# Reshaping a nanobody's CDR3 against FliL

The target was the flagellar protein FliL from Enterobacteriaceae, possibly a single domain of it: MYIGVTLRLKDEATRARLNEYLPEVRSRLLLLFSRQNAAELSTEAGKQKLIAAIKETLAAPLVAGQPRQVVTDVLYTAFILR

The starting binder was a nanobody of 123 residues: QVQLVETGGGLVQPGGSLRLSCTASGFTSGKYFDNWVRQAPGKGLEWLSGINYDGSSAYYVDSVKGRFTISRDNAKNTLYLQMNSLQPDDTAVYFCARGDDDFDPGFNIIAYWGQGTQVTVSS

A model of the two together, with the target as the first chain:
């Protein structure tokens, strides 16, 4: 299973913050992807559910006390369910 | 102030071709990864293609491989999408989008987006 994503962000400040904590961002996504069911992801509903989950897992602040991050859109760059 | 402007959209019959252009202005000197994304009526955004800063590597979603070709002309600050064998379900607003030249197909971030150009494929 290989899932590649492209993120559309609210603004440059959000981009800079995600880049500053890139290892944490990658860790959250890898953990989320490891929990996915390939049969469910073969459906349109499953793909949309994962998009919502990606937005939510990245919305949580990277540093305690900071506001929630806004990821406006998630697009699949690659999606392979072997 | 940075700007991406798409042109070349229009009405085309099924099986036809169009070439979209995206002109970048106001960006600092740097290496950028440029992308095409579309939004069909009532649908979400769909990433289609991306190209690295010097054009040496190009990437495509499976649904457009063999039909669409991304290219760039850095002397003109212009990104292109050649679209062939167009079908009605290619009808969408097409956006160009610019990120840093650190593209990872597993994880990519795009901060800059154009306003889009309409492509309509209909008989």
């Amino acid at each position: 299973m290989y899932i590649g994503v492209t993120l559309r962000l609210k603004d440059e400040a959000t981009r800079a913050r995600l880049n500053e904590y890139l290892p944490e961002v990658r860790s959250r996504l890898l953990l989320l992807f490891s929990r996915q069911n390939a049969a469910e992801l073969s459906t349109e509903a499953g793909k949309q559910k994962l998009i919502a989950a990606i937005k939510e897992t990245l919305a949580a602040p990277l540093v305690a006390g900071q506001p929630r991050q806004v990821v406006t859109d998630v697009l699949y760059t690659a999606f392979i369910l072997r | 102030q940075v700007q991406l402007v798409e042109t070349g959209g229009g009405l085309v019959q099924p099986g036809g071709s169009l070439r979209l252009s995206c002109t970048a202005s106001g960006f600092t000197s740097g290496k950028y990864f440029d992308n095409w994304v579309r939004q069909a009526p009532g649908k979400g955004l769909e990433w289609l293609s991306g190209i690295n800063y010097d054009g040496s590597s190009a990437y495509y979603v499976d649904s457009v491989k063999g039909r669409f070709t991304i290219s760039r002309d850095n002397a003109k600050n212009t990104l292109y999408l050649q679209m062939n064998s167009l079908q009605p379900d290619d009808t969408a607003v097409y956006f160009c989008a610019r990120g840093d030249d650190d593209f990872d197909p597993g994880f990519n971030i795009i901060a800059y987006w154009g306003q889009g150009t309409q492509v309509t494929v209909s008989s």

The site on FliL combined strands, including the stretch from Tyr2 to Leu9, with helices bearing Arg15, Leu22, Val25 and Arg26. The nanobody's CDR3 loop paired backbone to backbone with that stretch, while its framework residues Val37, Leu45 and Trp47 gathered around FliL Leu75. Numbering runs sequentially along each chain and follows no antibody scheme.

All structures and binding changes here were computed, not measured.

## 1. I110A

Binder Ile110 rested against FliL Thr6 and made a backbone hydrogen bond with Leu7. Shortening it to alanine left predicted binding about the same, and the starting design stayed. Ala110 gave up the Thr6 contact but kept the backbone bond, suggesting that the larger side chain added little.

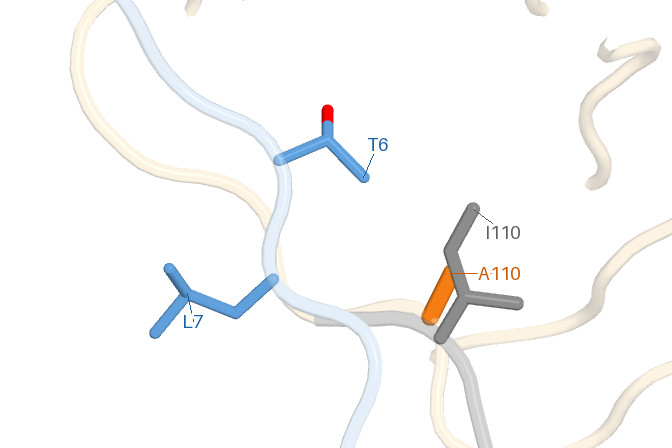
I110A beside FliL Thr6 and Leu7, with the old side chain in gray, the new one in orange and target residues in blue. These views use one predicted model apiece and draw its polar contacts as dashes; some don't hold up in repeat predictions, and the text doesn't count them.

## 2. N108Y

Binder Asn108 paired with the backbone of FliL Val5 and Leu7, and both touched and hydrogen-bonded to Thr6. Predicted binding strength for N108Y was far higher, making this the best design so far.

Tyr108 kept the pairing and still lay against Thr6, without that hydrogen bond. At FliL Thr77, a backbone bond from binder Pro105 replaced a contact from Phe103. Tyrosine favors strand conformations more than asparagine does, which may have steadied the pairing.

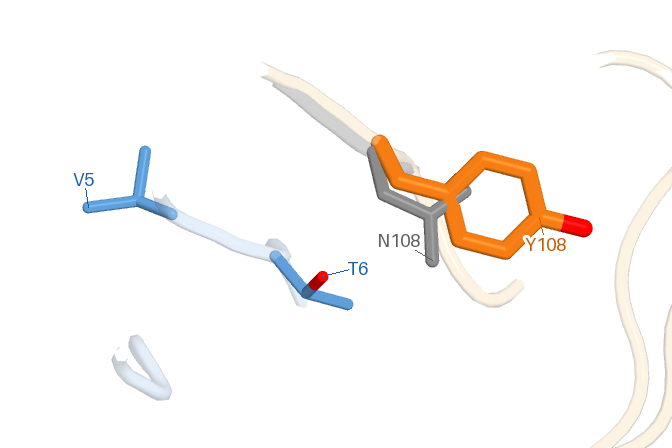
N108Y with FliL Val5 and Thr6.

## 3. G106Y

Binder Gly106 used its backbone to hydrogen-bond with FliL Tyr2 and Val5. G106Y was predicted to impair binding severely and was dropped. Tyr106 held on to Val5 but traded the Tyr2 bond for packing. A bulky ring may have fitted this part of the loop poorly.

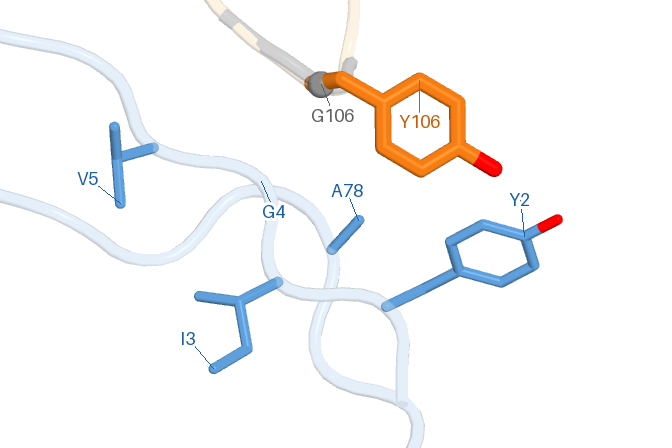
G106Y near FliL Tyr2, Val5 and Ala78.

## 4. G106L + F107V

Next to Gly106 and its backbone bonds, binder Phe107 sat in a hydrophobic pocket formed by FliL Leu7, Leu22, Val25 and Leu29. Upon G106L + F107V, the complex was predicted to form less readily.

Val107 touched FliL Val5, Leu7 and Leu29 but missed Leu22 and Val25, while Leu106 leaned on Arg26, Leu30 and Phe33. Valine may have been too short for the pocket, though either substitution could have caused the loss.

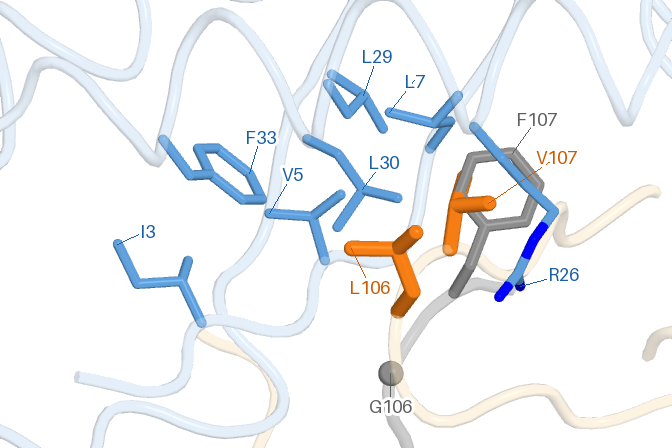
G106L + F107V among FliL Val5, Leu7, Arg26, Leu29, Leu30 and Phe33.

## 5. Y108N + I110V

Binder Tyr108 and Ile110 both paired with the FliL strand and touched Thr6. Restoring asparagine at 108 and placing valine at 110 made the nanobody bind far worse in the prediction.

Asn108 recovered its hydrogen bond to FliL Thr6, and Val110 added contact with Arg8 and a backbone bond with Leu9. Those gains evidently did not compensate, and undoing the helpful tyrosine was the likeliest cause.

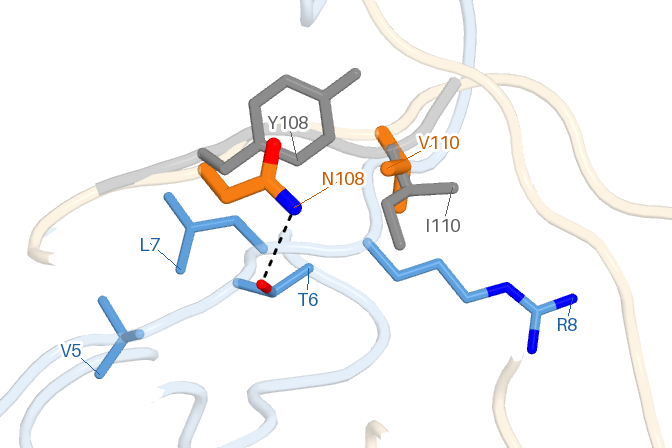
Y108N + I110V along FliL Val5 to Arg8.

## 6. D100Y + F107Y

Binder Asp100 formed a salt bridge with FliL Arg15, and Phe107 occupied the pocket. With tyrosine at both positions, computed binding fell far below that of the best design so far. No reliable arrangement of the complex emerged. Losing the charge pair, burying a hydroxyl, or both could have been responsible.

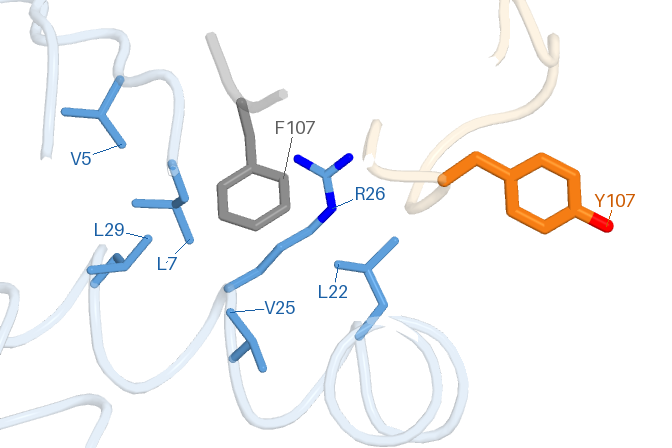
F107Y laid onto the earlier design's pose, near FliL Leu7, Leu22, Val25 and Leu29.

## 7. F107D + Y108L

This design changed the binder's pocket residue, Phe107, and its strand-paired neighbor, Tyr108. Together the substitutions were predicted to weaken binding sharply, and the nanobody could not be placed with confidence. Burying aspartate among hydrophobic side chains is usually costly, but this design did not separate that from the loss of tyrosine.

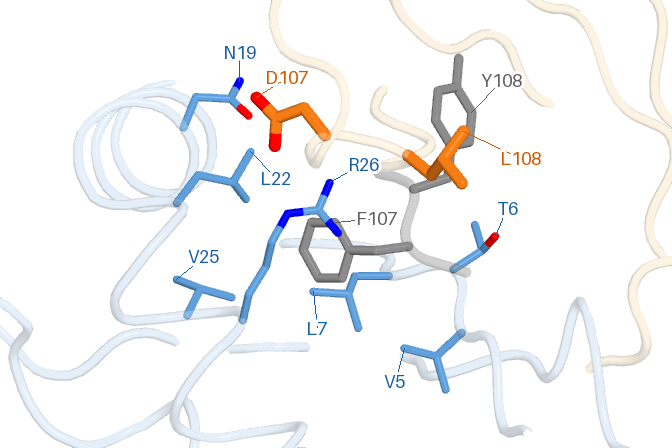
F107D + Y108L overlaid on the earlier pose, with FliL Thr6, Leu7, Leu22 and Val25.

## 8. Y108L

Here only binder Tyr108 changed, where it had paired with FliL Val5 and Leu7 and rested on Thr6. Upon Y108L, the complex was expected to form much less readily.

The pose shifted: Leu108 turned toward FliL Leu7, Val25 and Leu29, while binder Phe107 left Leu7 and Leu22 and took over the backbone bonds of Gly106. The loop apparently slipped by a residue, perhaps because leucine competed for the pocket.

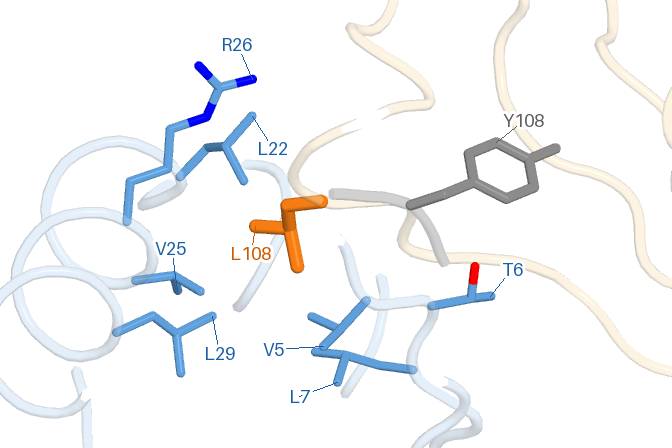
Y108L with FliL Thr6, Leu7, Val25 and Leu29.

## 9. G106E + F107M

Binder Gly106 bonded to FliL Tyr2 and Val5, beside Phe107 in the pocket. G106E + F107M made modelled binding far worse.

Glu106 lay against FliL Tyr2 and kept the Val5 bond, and Met107 reached the same pocket residues plus Arg26. Binder Tyr108 lost touch with FliL Thr6. These modest changes did not explain so large a drop or single out either substitution.

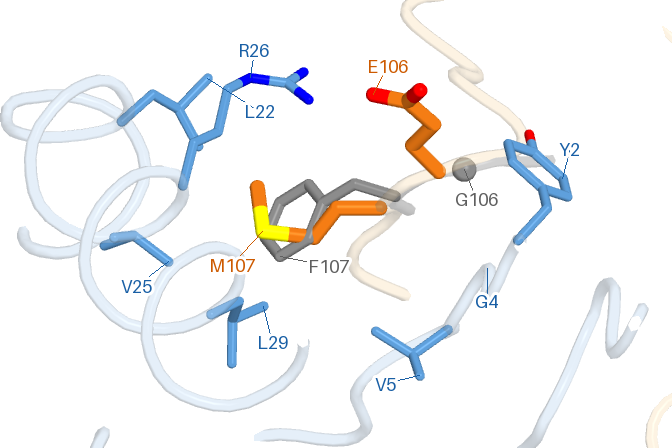
G106E + F107M near FliL Tyr2, Val5, Leu22 and Arg26.

## 10. P105E

The backbone of binder Pro105 hydrogen-bonded to FliL Thr77. Predicted affinity for P105E was far lower than for the best design so far, and the binding geometry became uncertain. Proline restricts its own backbone, so removing it may have loosened the loop.

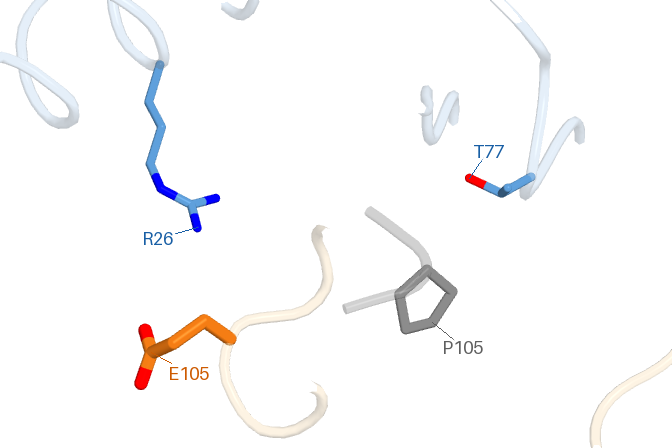
P105E superimposed on the earlier pose, with FliL Arg26 and Thr77.

## 11. P105A

Binder Pro105, the partner of FliL Thr77, next became a small, neutral alanine. P105A also greatly impaired predicted binding and gave no dependable pose. Since such different replacements fared alike, the missing proline ring was a likelier cause than glutamate's charge.

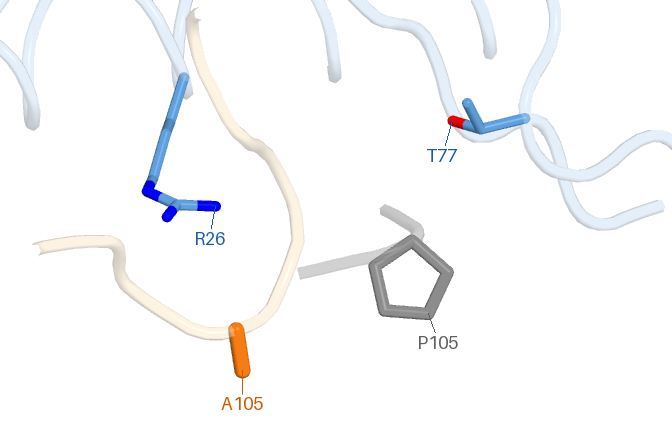
P105A laid onto the earlier pose, with FliL Arg26 and Thr77.

## 12. Y112R

Binder Tyr112 had no consistent contact with FliL in the best design so far. Upon Y112R, the complex was predicted to form less readily. Arg112 found no steady partner either, so the contacts left this loss unexplained.

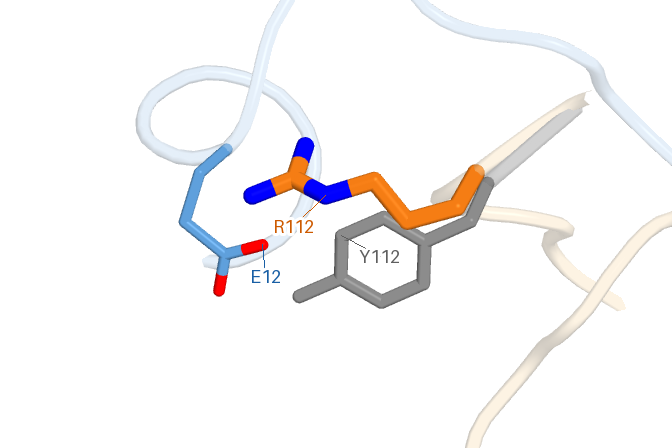
Y112R with FliL Glu12.

## 13. F107K

Binder Phe107 nestled among FliL Leu7, Leu22, Val25 and Leu29. Replacing it with lysine made predicted binding far worse and left the complex poorly defined. As a lone substitution, it gave more direct evidence that this greasy pocket disfavored a charged side chain.

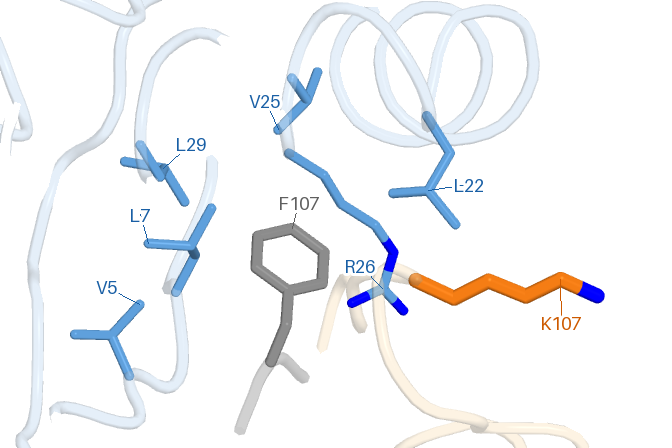
F107K overlaid on the earlier pose, among FliL Leu7, Leu22, Val25 and Leu29.

## 14. D104Q

Binder Asp104 made a salt bridge with FliL Arg26. Computed binding strength for D104Q was far lower, with no trustworthy pose to inspect. Glutamine can hydrogen-bond but is neutral and longer, so aspartate's charge, and possibly its short reach, seemed important.

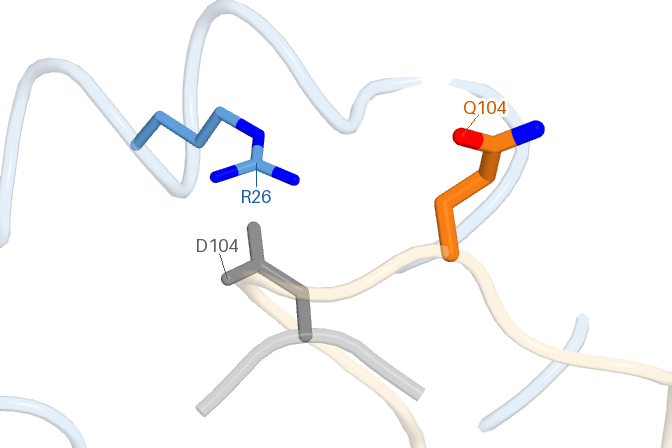
D104Q superimposed on the earlier pose, beside FliL Arg26.

## 15. I110Y

Binder Ile110 touched FliL Thr6 and paired with the backbone of Leu7. I110Y was predicted to damage binding badly, and its new contacts could not be assigned reliably. Because alanine had been tolerated here, the ring was probably too bulky for the available space.

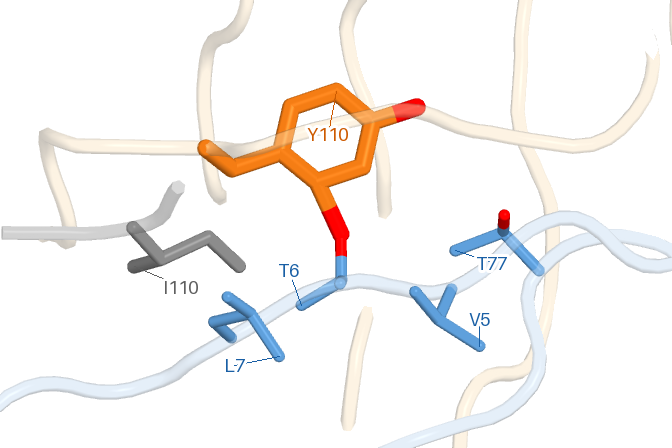
I110Y near FliL Val5, Thr6, Leu7 and Thr77.

## 16. F107L

The best design so far still carried only N108Y, with binder Phe107 against FliL Leu7, Leu22, Val25 and Leu29. Upon F107L, the complex was predicted to form more readily, and the substitution was kept.

Leu107 retained FliL Leu7 and Leu22, let go of Val25 and Leu29, and picked up Arg26. The pocket apparently did not need an aromatic ring, and a somewhat smaller hydrophobic side chain may have settled in more comfortably.

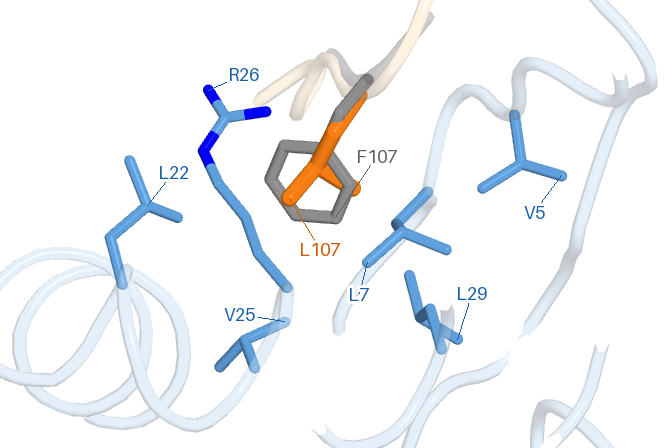
F107L among FliL Leu7, Leu22, Val25, Arg26 and Leu29.

## 17. D104Y + I109D

Binder Asp104 paired with the charge of FliL Arg26, while Ile109 was tucked against Leu7, Leu9, Arg15 and Leu18. D104Y + I109D made expected binding far worse, and no convincing complex resulted. The design removed a salt bridge and put a charge among leucines, either of which might have been enough.

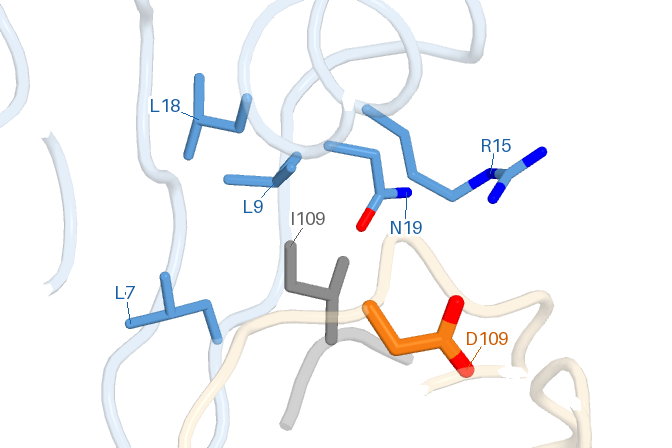
I109D laid onto the earlier pose, with FliL Leu7, Leu9, Arg15 and Leu18.

## 18. G106E + I110A

Binder Gly106 bonded to FliL Tyr2 and Val5, and Ile110 met Thr6 and Leu7. Predicted binding strength for G106E + I110A was higher than for the best design so far, and both joined N108Y and F107L.

Glu106 kept the Val5 bond, rested on Tyr2 and formed a salt bridge with FliL Arg26. Ala110 kept only its backbone bond to Leu7. The salt bridge was a plausible source of the gain, since I110A had been neutral earlier, but neither substitution was tested alone in this background. Beside Met107 in design 9, Glu106 had made no such bridge.

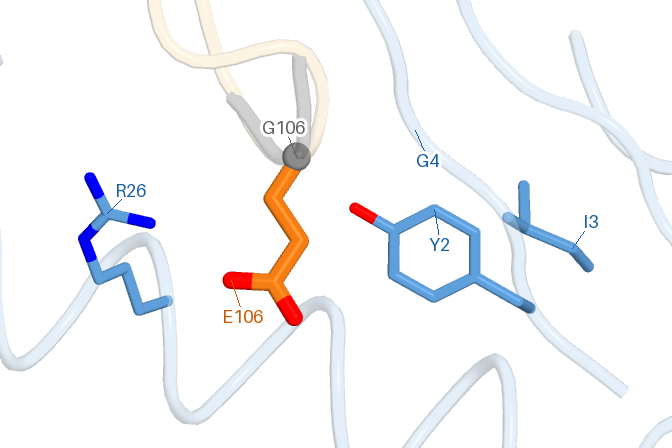
G106E with FliL Tyr2, Ile3, Gly4 and Arg26.

## 19. L107E + Y108F

Binder Leu107 touched FliL Leu7, Leu22 and Arg26, and Tyr108 paired with Val5 and Leu7. L107E + Y108F heavily impaired predicted binding and was dropped. The nanobody's placement was uncertain. Charge in the pocket was the likely problem, as with lysine, although losing the tyrosine hydroxyl may have contributed.

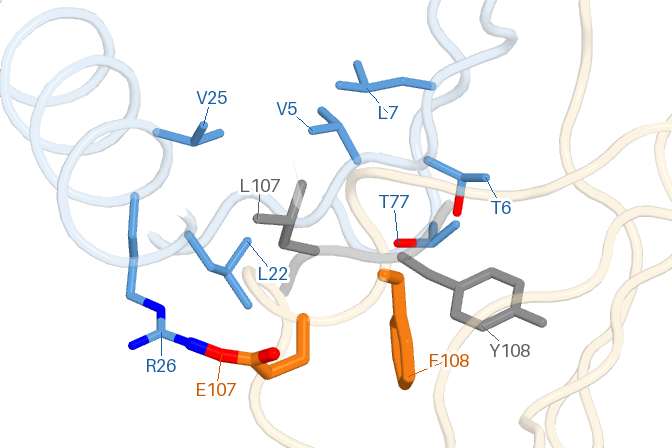
L107E + Y108F near FliL Thr6, Leu7, Leu22 and Arg26.

## The best design and what FliL wants

The best design overall was design 18, carrying G106E + F107L + N108Y + I110A: QVQLVETGGGLVQPGGSLRLSCTASGFTSGKYFDNWVRQAPGKGLEWLSGINYDGSSAYYVDSVKGRFTISRDNAKNTLYLQMNSLQPDDTAVYFCARGDDDFDPELYIAAYWGQGTQVTVSS

It was predicted to bind far better than the starting nanobody, with a confidently modelled interface.

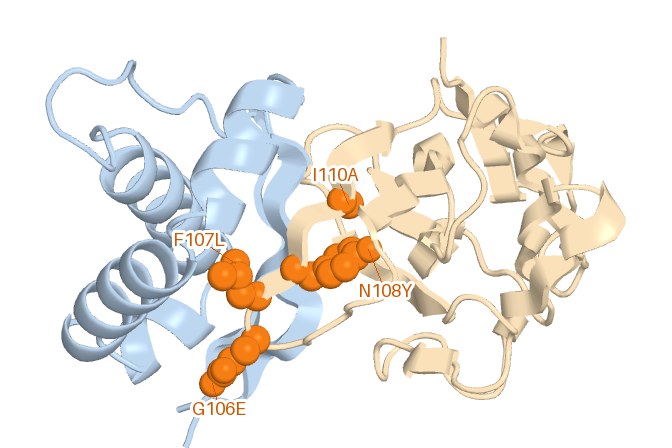
The final complex, with FliL in pale blue, the nanobody in pale orange and side chains that differ from the start as orange spheres.

The predictions favored a CDR3 that ran alongside the FliL strand, with binder positions 106, 108 and 110 supplying backbone bonds to Val5 and Leu7. Tyrosine was the preferred residue at 108, and alanine was enough at 110. Leucine did best at 107, facing the hydrophobic pocket, with Ile109 nearby against FliL Leu9 and Arg15. Proline at 105 appeared to hold the loop in shape.

Around that core, the favored design met FliL's arginines with acids: Asp100 for Arg15, and Asp104 and Glu106 for Arg26. The case for Asp104 was clearest, while Glu106 was favored only alongside Leu107 and Ala110. Binder Tyr112, which reached FliL Glu12 in the final complex, was preferred to arginine. The hydrophobic framework contacts around FliL Leu75 persisted but were never varied.

The predictions argued against charge at binder position 107, tyrosine at 106 or 110, leucine at 108, and replacing Pro105 or Asp104.